The target is a bacterial PemK/MazF family toxin from a type II toxin-antitoxin system.

Target sequence: MSLFRFEQCQRRPVLIISNDDYNREFHDVVVCVLTSNQHKDSYSVALENDDLEIGVLPENSIVKAHKLFTIHQSKIIRKFSLVKDEYFEQVAAKIRNLIEQ

Starting nanobody sequence: QVQLQESGGGLVQAGGSLRLSCAASGSISDFNLMGWYRQAPGKLRELVAAIYSDDDTYYADSVKGRFTISRDNAKNTVYLQMNSLKAEDTAVYYCNALDVEGGRPRVYWGQGTQVTVSS

Co-folded model of the target and the binder:
């Protein structure tokens, strides 16, 4: 399951894509950018309320599967929502396409 | 192991009020998010209200101004105060909670409590 939250300092939600074992072992997590800008490209995956297993999406968003960062876990505001597994798989597929050929 | 138990459902006349309770049992008491969902026959389950660990709240548009979510951390209980009830509020109401302790998210669901609003 994947989490996302608002980060107060940057005021932007992120999708945590690193797995649970990684997140327990390391102080950073790997994330993808969420944006409300509706400019879509081939690495964009639309995110709507129906894509959430639990939680709230403040506005319709796009996950940019090619815009990955690491964030120290202390910078994460603990307002989590979970995306559905089928939604996460769409993002994961885009990330795999980015690094395979 | 965490269990959620809803109570407070029942039959009520339109315009009436009910208060739902959701008690968490077990050794866990500090959920990141708790919420109420409802499902009417033949419809998809929908989010009604949610409360975060910092007490920030969310309400579906259909219930804003009529329903209030709150919690009592001492009792590990979340409440849904439902006022000005309408026939369309008739549904099974489910409580849920998200625990993110230890970096492994876990979602818990209650068994549901029936709310029936008669006109």
């Amino acid at each position: 399951m994947s989490l996302f939250r608002f980060e107060q300092c940057q005021r932007r939600p992120v999708l945590i894509i690193s797995n649970d074992d990684y997140n327990r072992e390391f102080h950073d997590v790997v994330v993808c950018v969420l944006t409300s800008n509706q400019h879509k490209d081939s690495y964009s995956v639309a995110l709507e309320n129906d894509d959430l297993e639990i939680g709230v999406l403040p506005e319709n968003s796009i996950v940019k599967a090619h815009k990955l960062f690491t964030i120290h876990q202390s910078k994460i505001i603990r307002k989590f929502s979970l995306v559905k597994d089928e939604y996460f798989e769409q993002v994961a597929a885009k990330i795999r396409n980015l690094i395979e050929q | 192991q965490v269990q959620l138990q809803e109570s407070g459902g029942g039959l009520v006349q339109a315009g009436g009020s009910l208060r739902l309770s959701c008690a968490a049992s077990g050794s866990i008491s500090d959920f990141n998010l708790m919420g109420w969902y409802r499902q009417a026959p033949g419809k998809l389950r929908e989010l009604v209200a949610a409360i975060y660990s910092d007490d920030d709240t969310y309400y579906a548009d259909s219930v804003k101004g009529r329903f209030t979510i709150s919690r009592d951390n001492a009792k590990n209980t979340v409440y849904l105060q439902m006022n000005s009830l309408k026939a369309e509020d008739t549904a099974v109401y489910y409580c849920n909670a998200l625990d993110v302790e230890g970096g492994r998210p876990r979602v818990y669901w209650g068994q549901g409590t029936q709310v029936t609003v008669s006109s």

All structures and outcomes here are computed predictions, not laboratory measurements.

Trial 1 makes the mutation P105Q in the nanobody's CDR3, with residues numbered sequentially along each chain. Pro105 rests against the target's Leu82. The variant is predicted to bind much more weakly than the starting design, which remains the current lead. Glutamine's contacts cannot be modelled reliably, but proline probably supplies both a nonpolar surface and a restraint on the loop's shape.

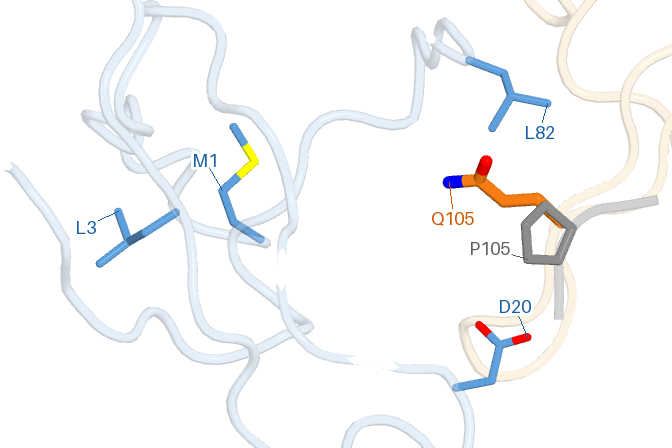
P105Q is shown with the old side chain in gray, the new one in orange, and target residues Met1, Leu3, Asp20 and Leu82 in blue. Each close-up shows one of several predicted models, with close polar atoms joined by dashes; the text goes by what most predictions agree on, which may be fewer bonds.

Trial 2, R104K, changes the neighboring CDR3 arginine, which lies against the target's Asp20. Predicted binding is about the same. Lysine touches the same aspartate, suggesting that either long, positively charged side chain can serve.

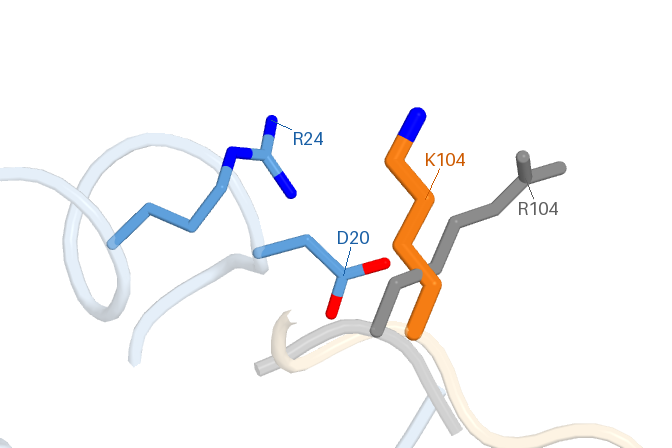
R104K is shown with target residues Asp20 and Arg24.

Trial 3, D56T, replaces a CDR2 aspartate that forms a salt bridge with the target's Lys79. The modelled interaction is essentially unchanged. Threonine touches Lys79 and hydrogen-bonds to it, so a neutral polar contact can apparently stand in for this charge pair.

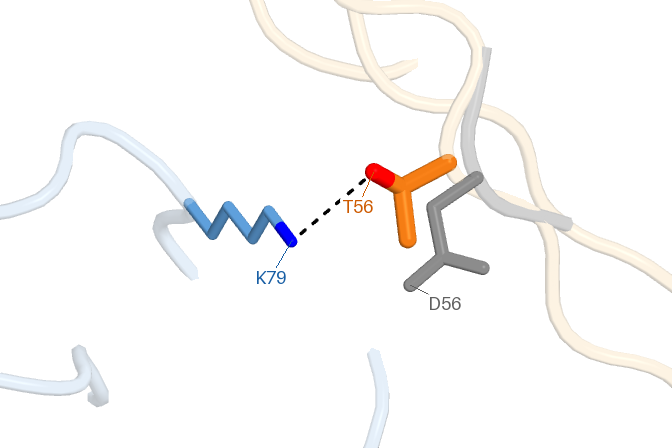
D56T appears beside the target's Lys79.

Trial 4 is L98M, at a CDR3 leucine in contact with the target's Phe80. The modelled interaction gets weaker, and no dependable binding geometry emerges. Methionine is also hydrophobic, but it is unbranched and more flexible, so it may match this surface less well.

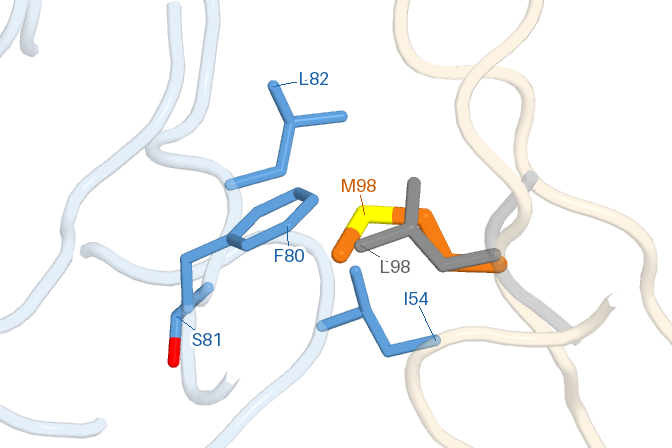
L98M is shown among target residues Ile54, Phe80, Ser81 and Leu82.

Trial 5, N32D, is in CDR1, where Asn32 touches the target's Phe80 and hydrogen-bonds to the target backbone at Arg78 and Phe80. This design is predicted to bind more weakly. Its placement is uncertain, but chemistry suggests a reason: asparagine's amide can donate hydrogen bonds to backbone carbonyls, whereas the similarly sized, negatively charged aspartate cannot.

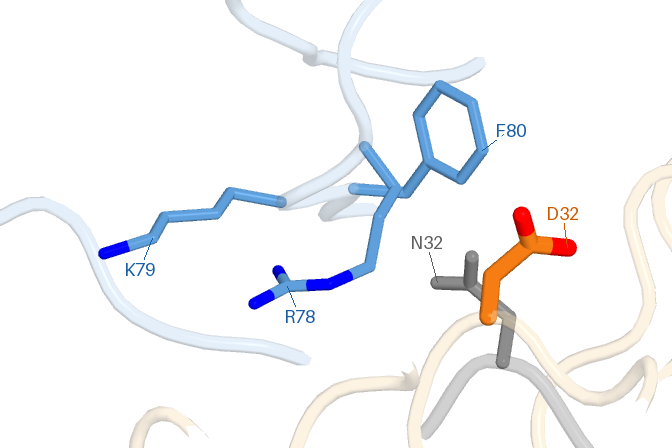
N32D is shown with target residues Arg78, Lys79 and Phe80.

In trial 6, A50P changes a CDR2 alanine that only grazes the target's Val56. The result is a weaker modelled interaction, with no trustworthy arrangement of the complex. So marginal a contact explains little. Proline restricts the backbone and lacks an amide hydrogen, so it may disturb the nanobody's own structure.

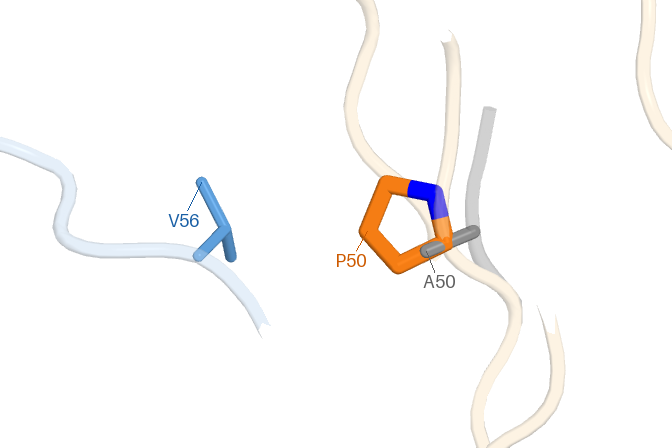
A50P appears with the target's Val56.

Trial 7, G103L, puts a side chain on a CDR3 glycine that just brushes the target's Asp20. The variant is predicted to bind more tightly and becomes the current lead. Leu103 reaches the target's Leu3, Ile16, Asn23, Gln73 and Phe80. It probably fills a partly hydrophobic pocket that glycine leaves empty, shielding nonpolar surface from water.

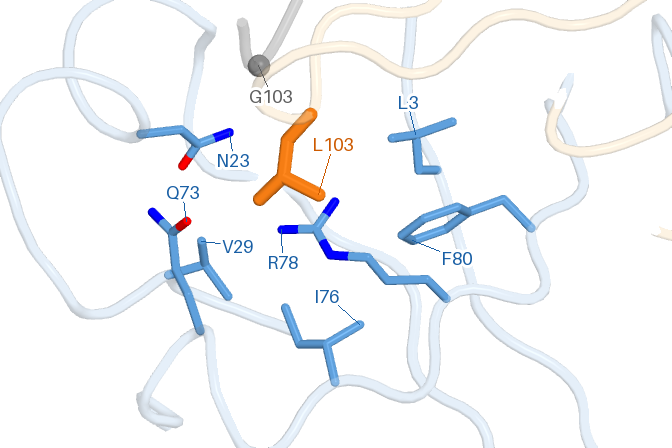
G103L is shown among target residues including Leu3, Asn23, Gln73 and Phe80.

Trial 8, E101R, reverses the charge of a CDR3 glutamate that has no persistent contact with the target. The modelled interaction becomes much weaker than the current lead's, and the nanobody cannot be placed with confidence. Direct contacts do not explain this, though altered loop shape or longer-range electrostatics could contribute.

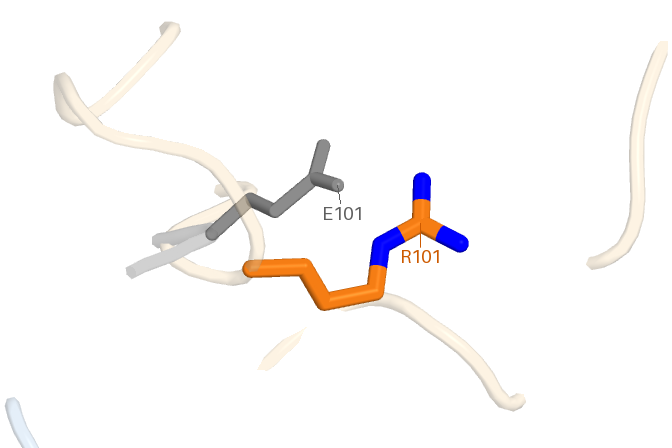
E101R is shown with no target residue near enough to be drawn.

Trial 9, D54P, removes the other CDR2 aspartate that forms a salt bridge with the target's Lys79. Predicted binding hardly changes, and the current lead keeps Asp54. Proline makes no lasting target contact, but the binder's Leu33 now meets target Ile54, and the binder's Tyr52 touches target Phe80 and hydrogen-bonds to its backbone. These gains may offset the lost salt bridge, or the bridge may contribute little.

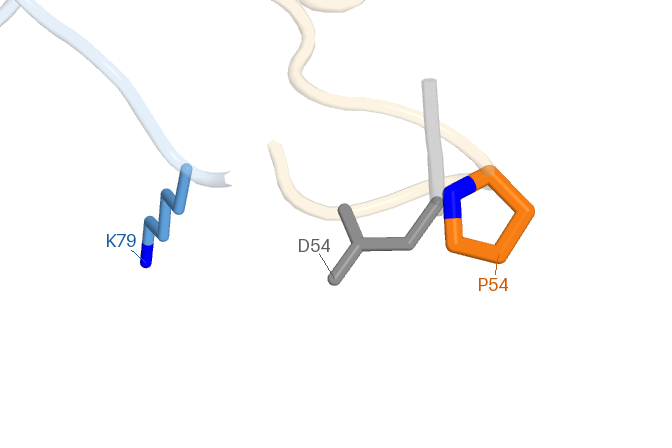
D54P is shown with the target's Lys79.

Trial 10, L103R, replaces the leucine that sits among the target's Leu3, Ile16, Asn23, Gln73 and Phe80. This variant is predicted to bind much more weakly, and its contacts are too uncertain to describe. Burying a charge in largely nonpolar surroundings is costly, which is a likely cause.

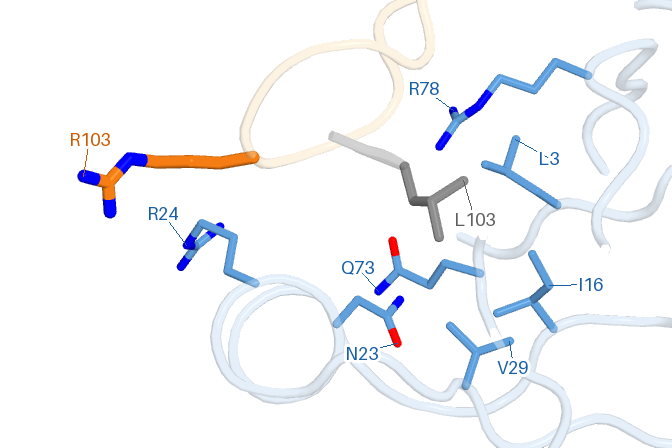
L103R is laid onto the earlier design's pose, with target residues including Ile16, Arg24, Val29 and Arg78.

Trial 11, L103F, exchanges the same leucine, with the same target neighbors, for an aromatic residue. The modelled interaction gets stronger, and Phe103 is carried forward in the current lead. The ring keeps the contacts with target Ile16, Gln73 and Phe80 and adds Val29 and Ile76, while the binder's Asp56 settles against target Lys79. Taken together, glycine, leucine, arginine and phenylalanine suggest that this pocket rewards bulk as long as it is hydrophobic.

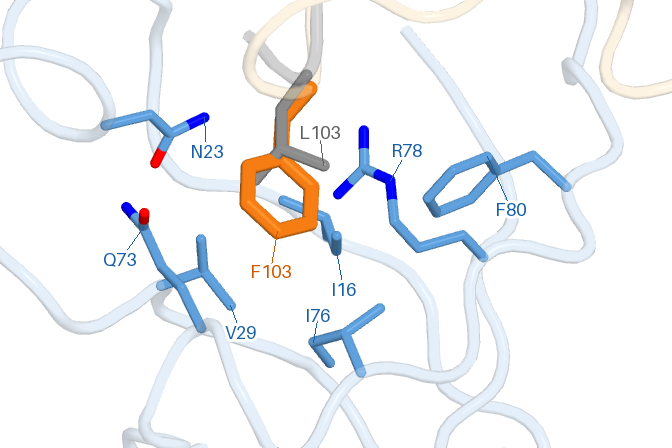
L103F is shown among target residues including Ile16, Val29, Gln73, Ile76 and Phe80.

Trial 12, D54W, again replaces the binder's Asp54, a salt-bridge partner of target Lys79. The variant is predicted to bind about as tightly as the current lead and is not kept. Tryptophan lies against the target's Arg78 and Phe80, and nearby contacts rearrange. The binder's Asn32 leaves target Phe80 for the Lys79 backbone, its Tyr52 leaves target Lys79 and hydrogen-bonds to the Val56 backbone, and its Leu33 meets target Ile54. With both proline and tryptophan tolerated, this position seems permissive.

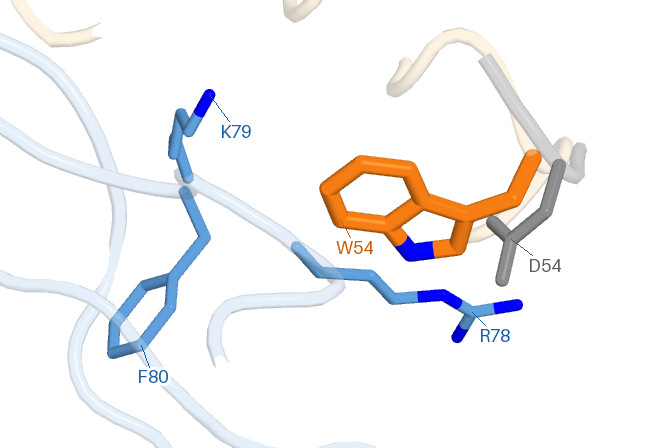
D54W appears with target residues Arg78, Lys79 and Phe80.

Trial 13 is Y52H in CDR2. In the current lead, Tyr52 touches the target's Val56 and Lys79 and hydrogen-bonds to its Ser81. The modelled interaction gets far weaker. Histidine instead contacts target Arg78 and Phe80, with a hydrogen bond to Arg78. The shorter side chain probably cannot span tyrosine's partners, and its new contacts do not appear to compensate.

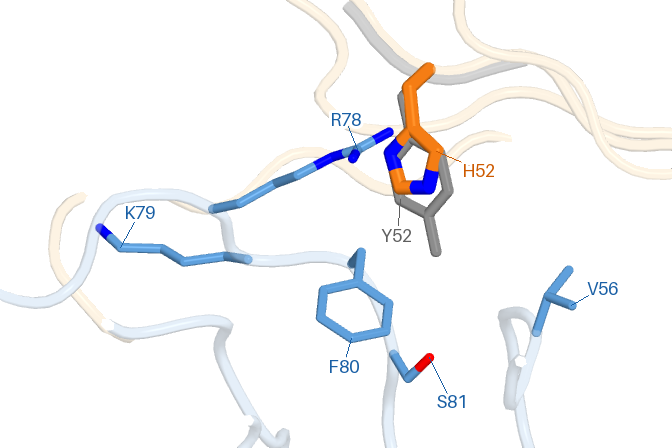
Y52H is shown with target residues Val56, Arg78, Lys79, Phe80 and Ser81.

Trial 14, L98W, enlarges the CDR3 leucine that now touches both Ile54 and Phe80 of the target. Much weaker binding is predicted, with no reliable picture of the complex. Tryptophan may be too bulky here. Since methionine also loses ground, the site seems to depend on leucine's shape as well as its hydrophobicity.

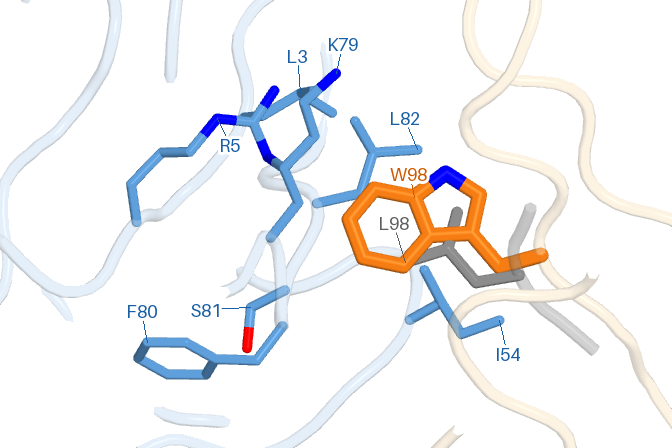
L98W is shown among target residues including Ile54, Phe80, Ser81 and Leu82.

Trial 15, N32L, changes the CDR1 asparagine that rests on target Phe80 and hydrogen-bonds to its backbone. The design is predicted to bind far more weakly. Leucine touches target Arg78 and Phe80, but the hydrogen bond is gone. Both this result and N32D fit a need for a side-chain hydrogen-bond donor.

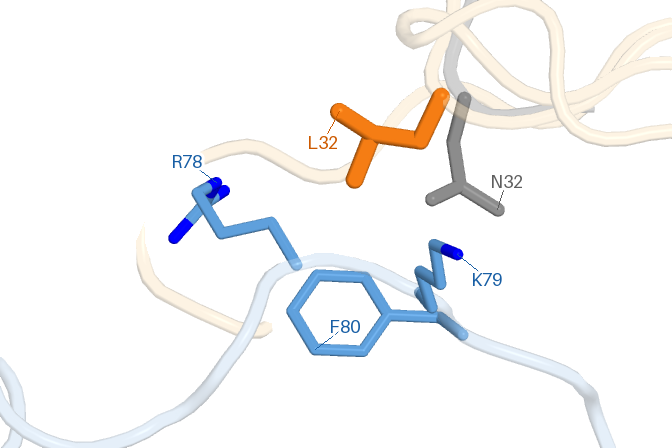
N32L appears with target residues Arg78, Lys79 and Phe80.

Trial 16, L33V, shortens a CDR1 leucine that makes only glancing contact with the target's Ile54, Gly55 and Phe80. The variant is predicted to bind more tightly and becomes the current lead. Val33 sits against target Ile54. Elsewhere, the binder's Tyr52 gains a hydrogen bond to the backbone of target Val56, its Asp54 rests against target Lys79, and its Leu98 reaches target Ser81. Packing is lost between binder Asp56 and target Lys79, and between binder Val107 and target Ile54. The compact valine may let the surrounding loops seat better.

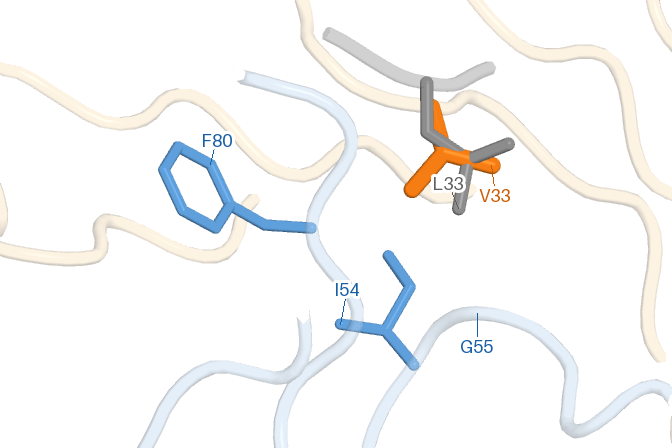
L33V is shown with target residues Ile54, Gly55 and Phe80.

The best design overall is L33V+G103F. It is predicted to bind much more tightly than the starting nanobody, although confidence in its modelled interface is only moderate.

Final sequence: QVQLQESGGGLVQAGGSLRLSCAASGSISDFNVMGWYRQAPGKLRELVAAIYSDDDTYYADSVKGRFTISRDNAKNTVYLQMNSLKAEDTAVYYCNALDVEGFRPRVYWGQGTQVTVSS

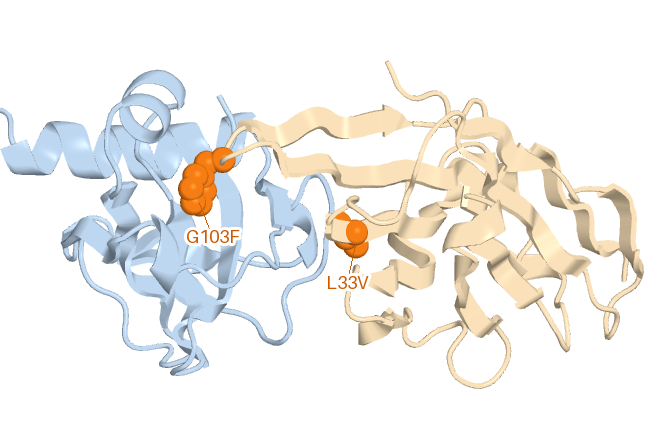
The final complex is shown with the target in pale blue, the binder in pale orange, and the side chains changed by L33V+G103F as orange spheres.

Against this target, the predictions favor well-fitted hydrophobic side chains around the target's Phe80 and Ile54. Binder position 103 does best with a large nonpolar residue, phenylalanine among those tried, facing target Ile16, Val29, Ile76 and Phe80. More bulk is not favored everywhere: binder position 33 prefers valine to leucine, and position 98 prefers leucine to methionine or tryptophan. The binder's Pro105 is worth keeping against target Leu82.

Among polar contacts, the predictions favor the binder's Asn32, whose amide bonds to the backbone of target Phe80, and its Tyr52, which spans target Val56, Lys79 and Ser81. There is more freedom at binder positions 54 and 56, where either salt bridge to target Lys79 can be given up, though losing both is untested. Binder position 104 accepts arginine or lysine.

The predictions disfavor arginine at binder position 103, proline in place of Ala50, and the loss of the hydrogen bonds made by Asn32 and Tyr52. They also disfavor replacing the binder's Glu101 with arginine, even though that glutamate makes no lasting contact with the target.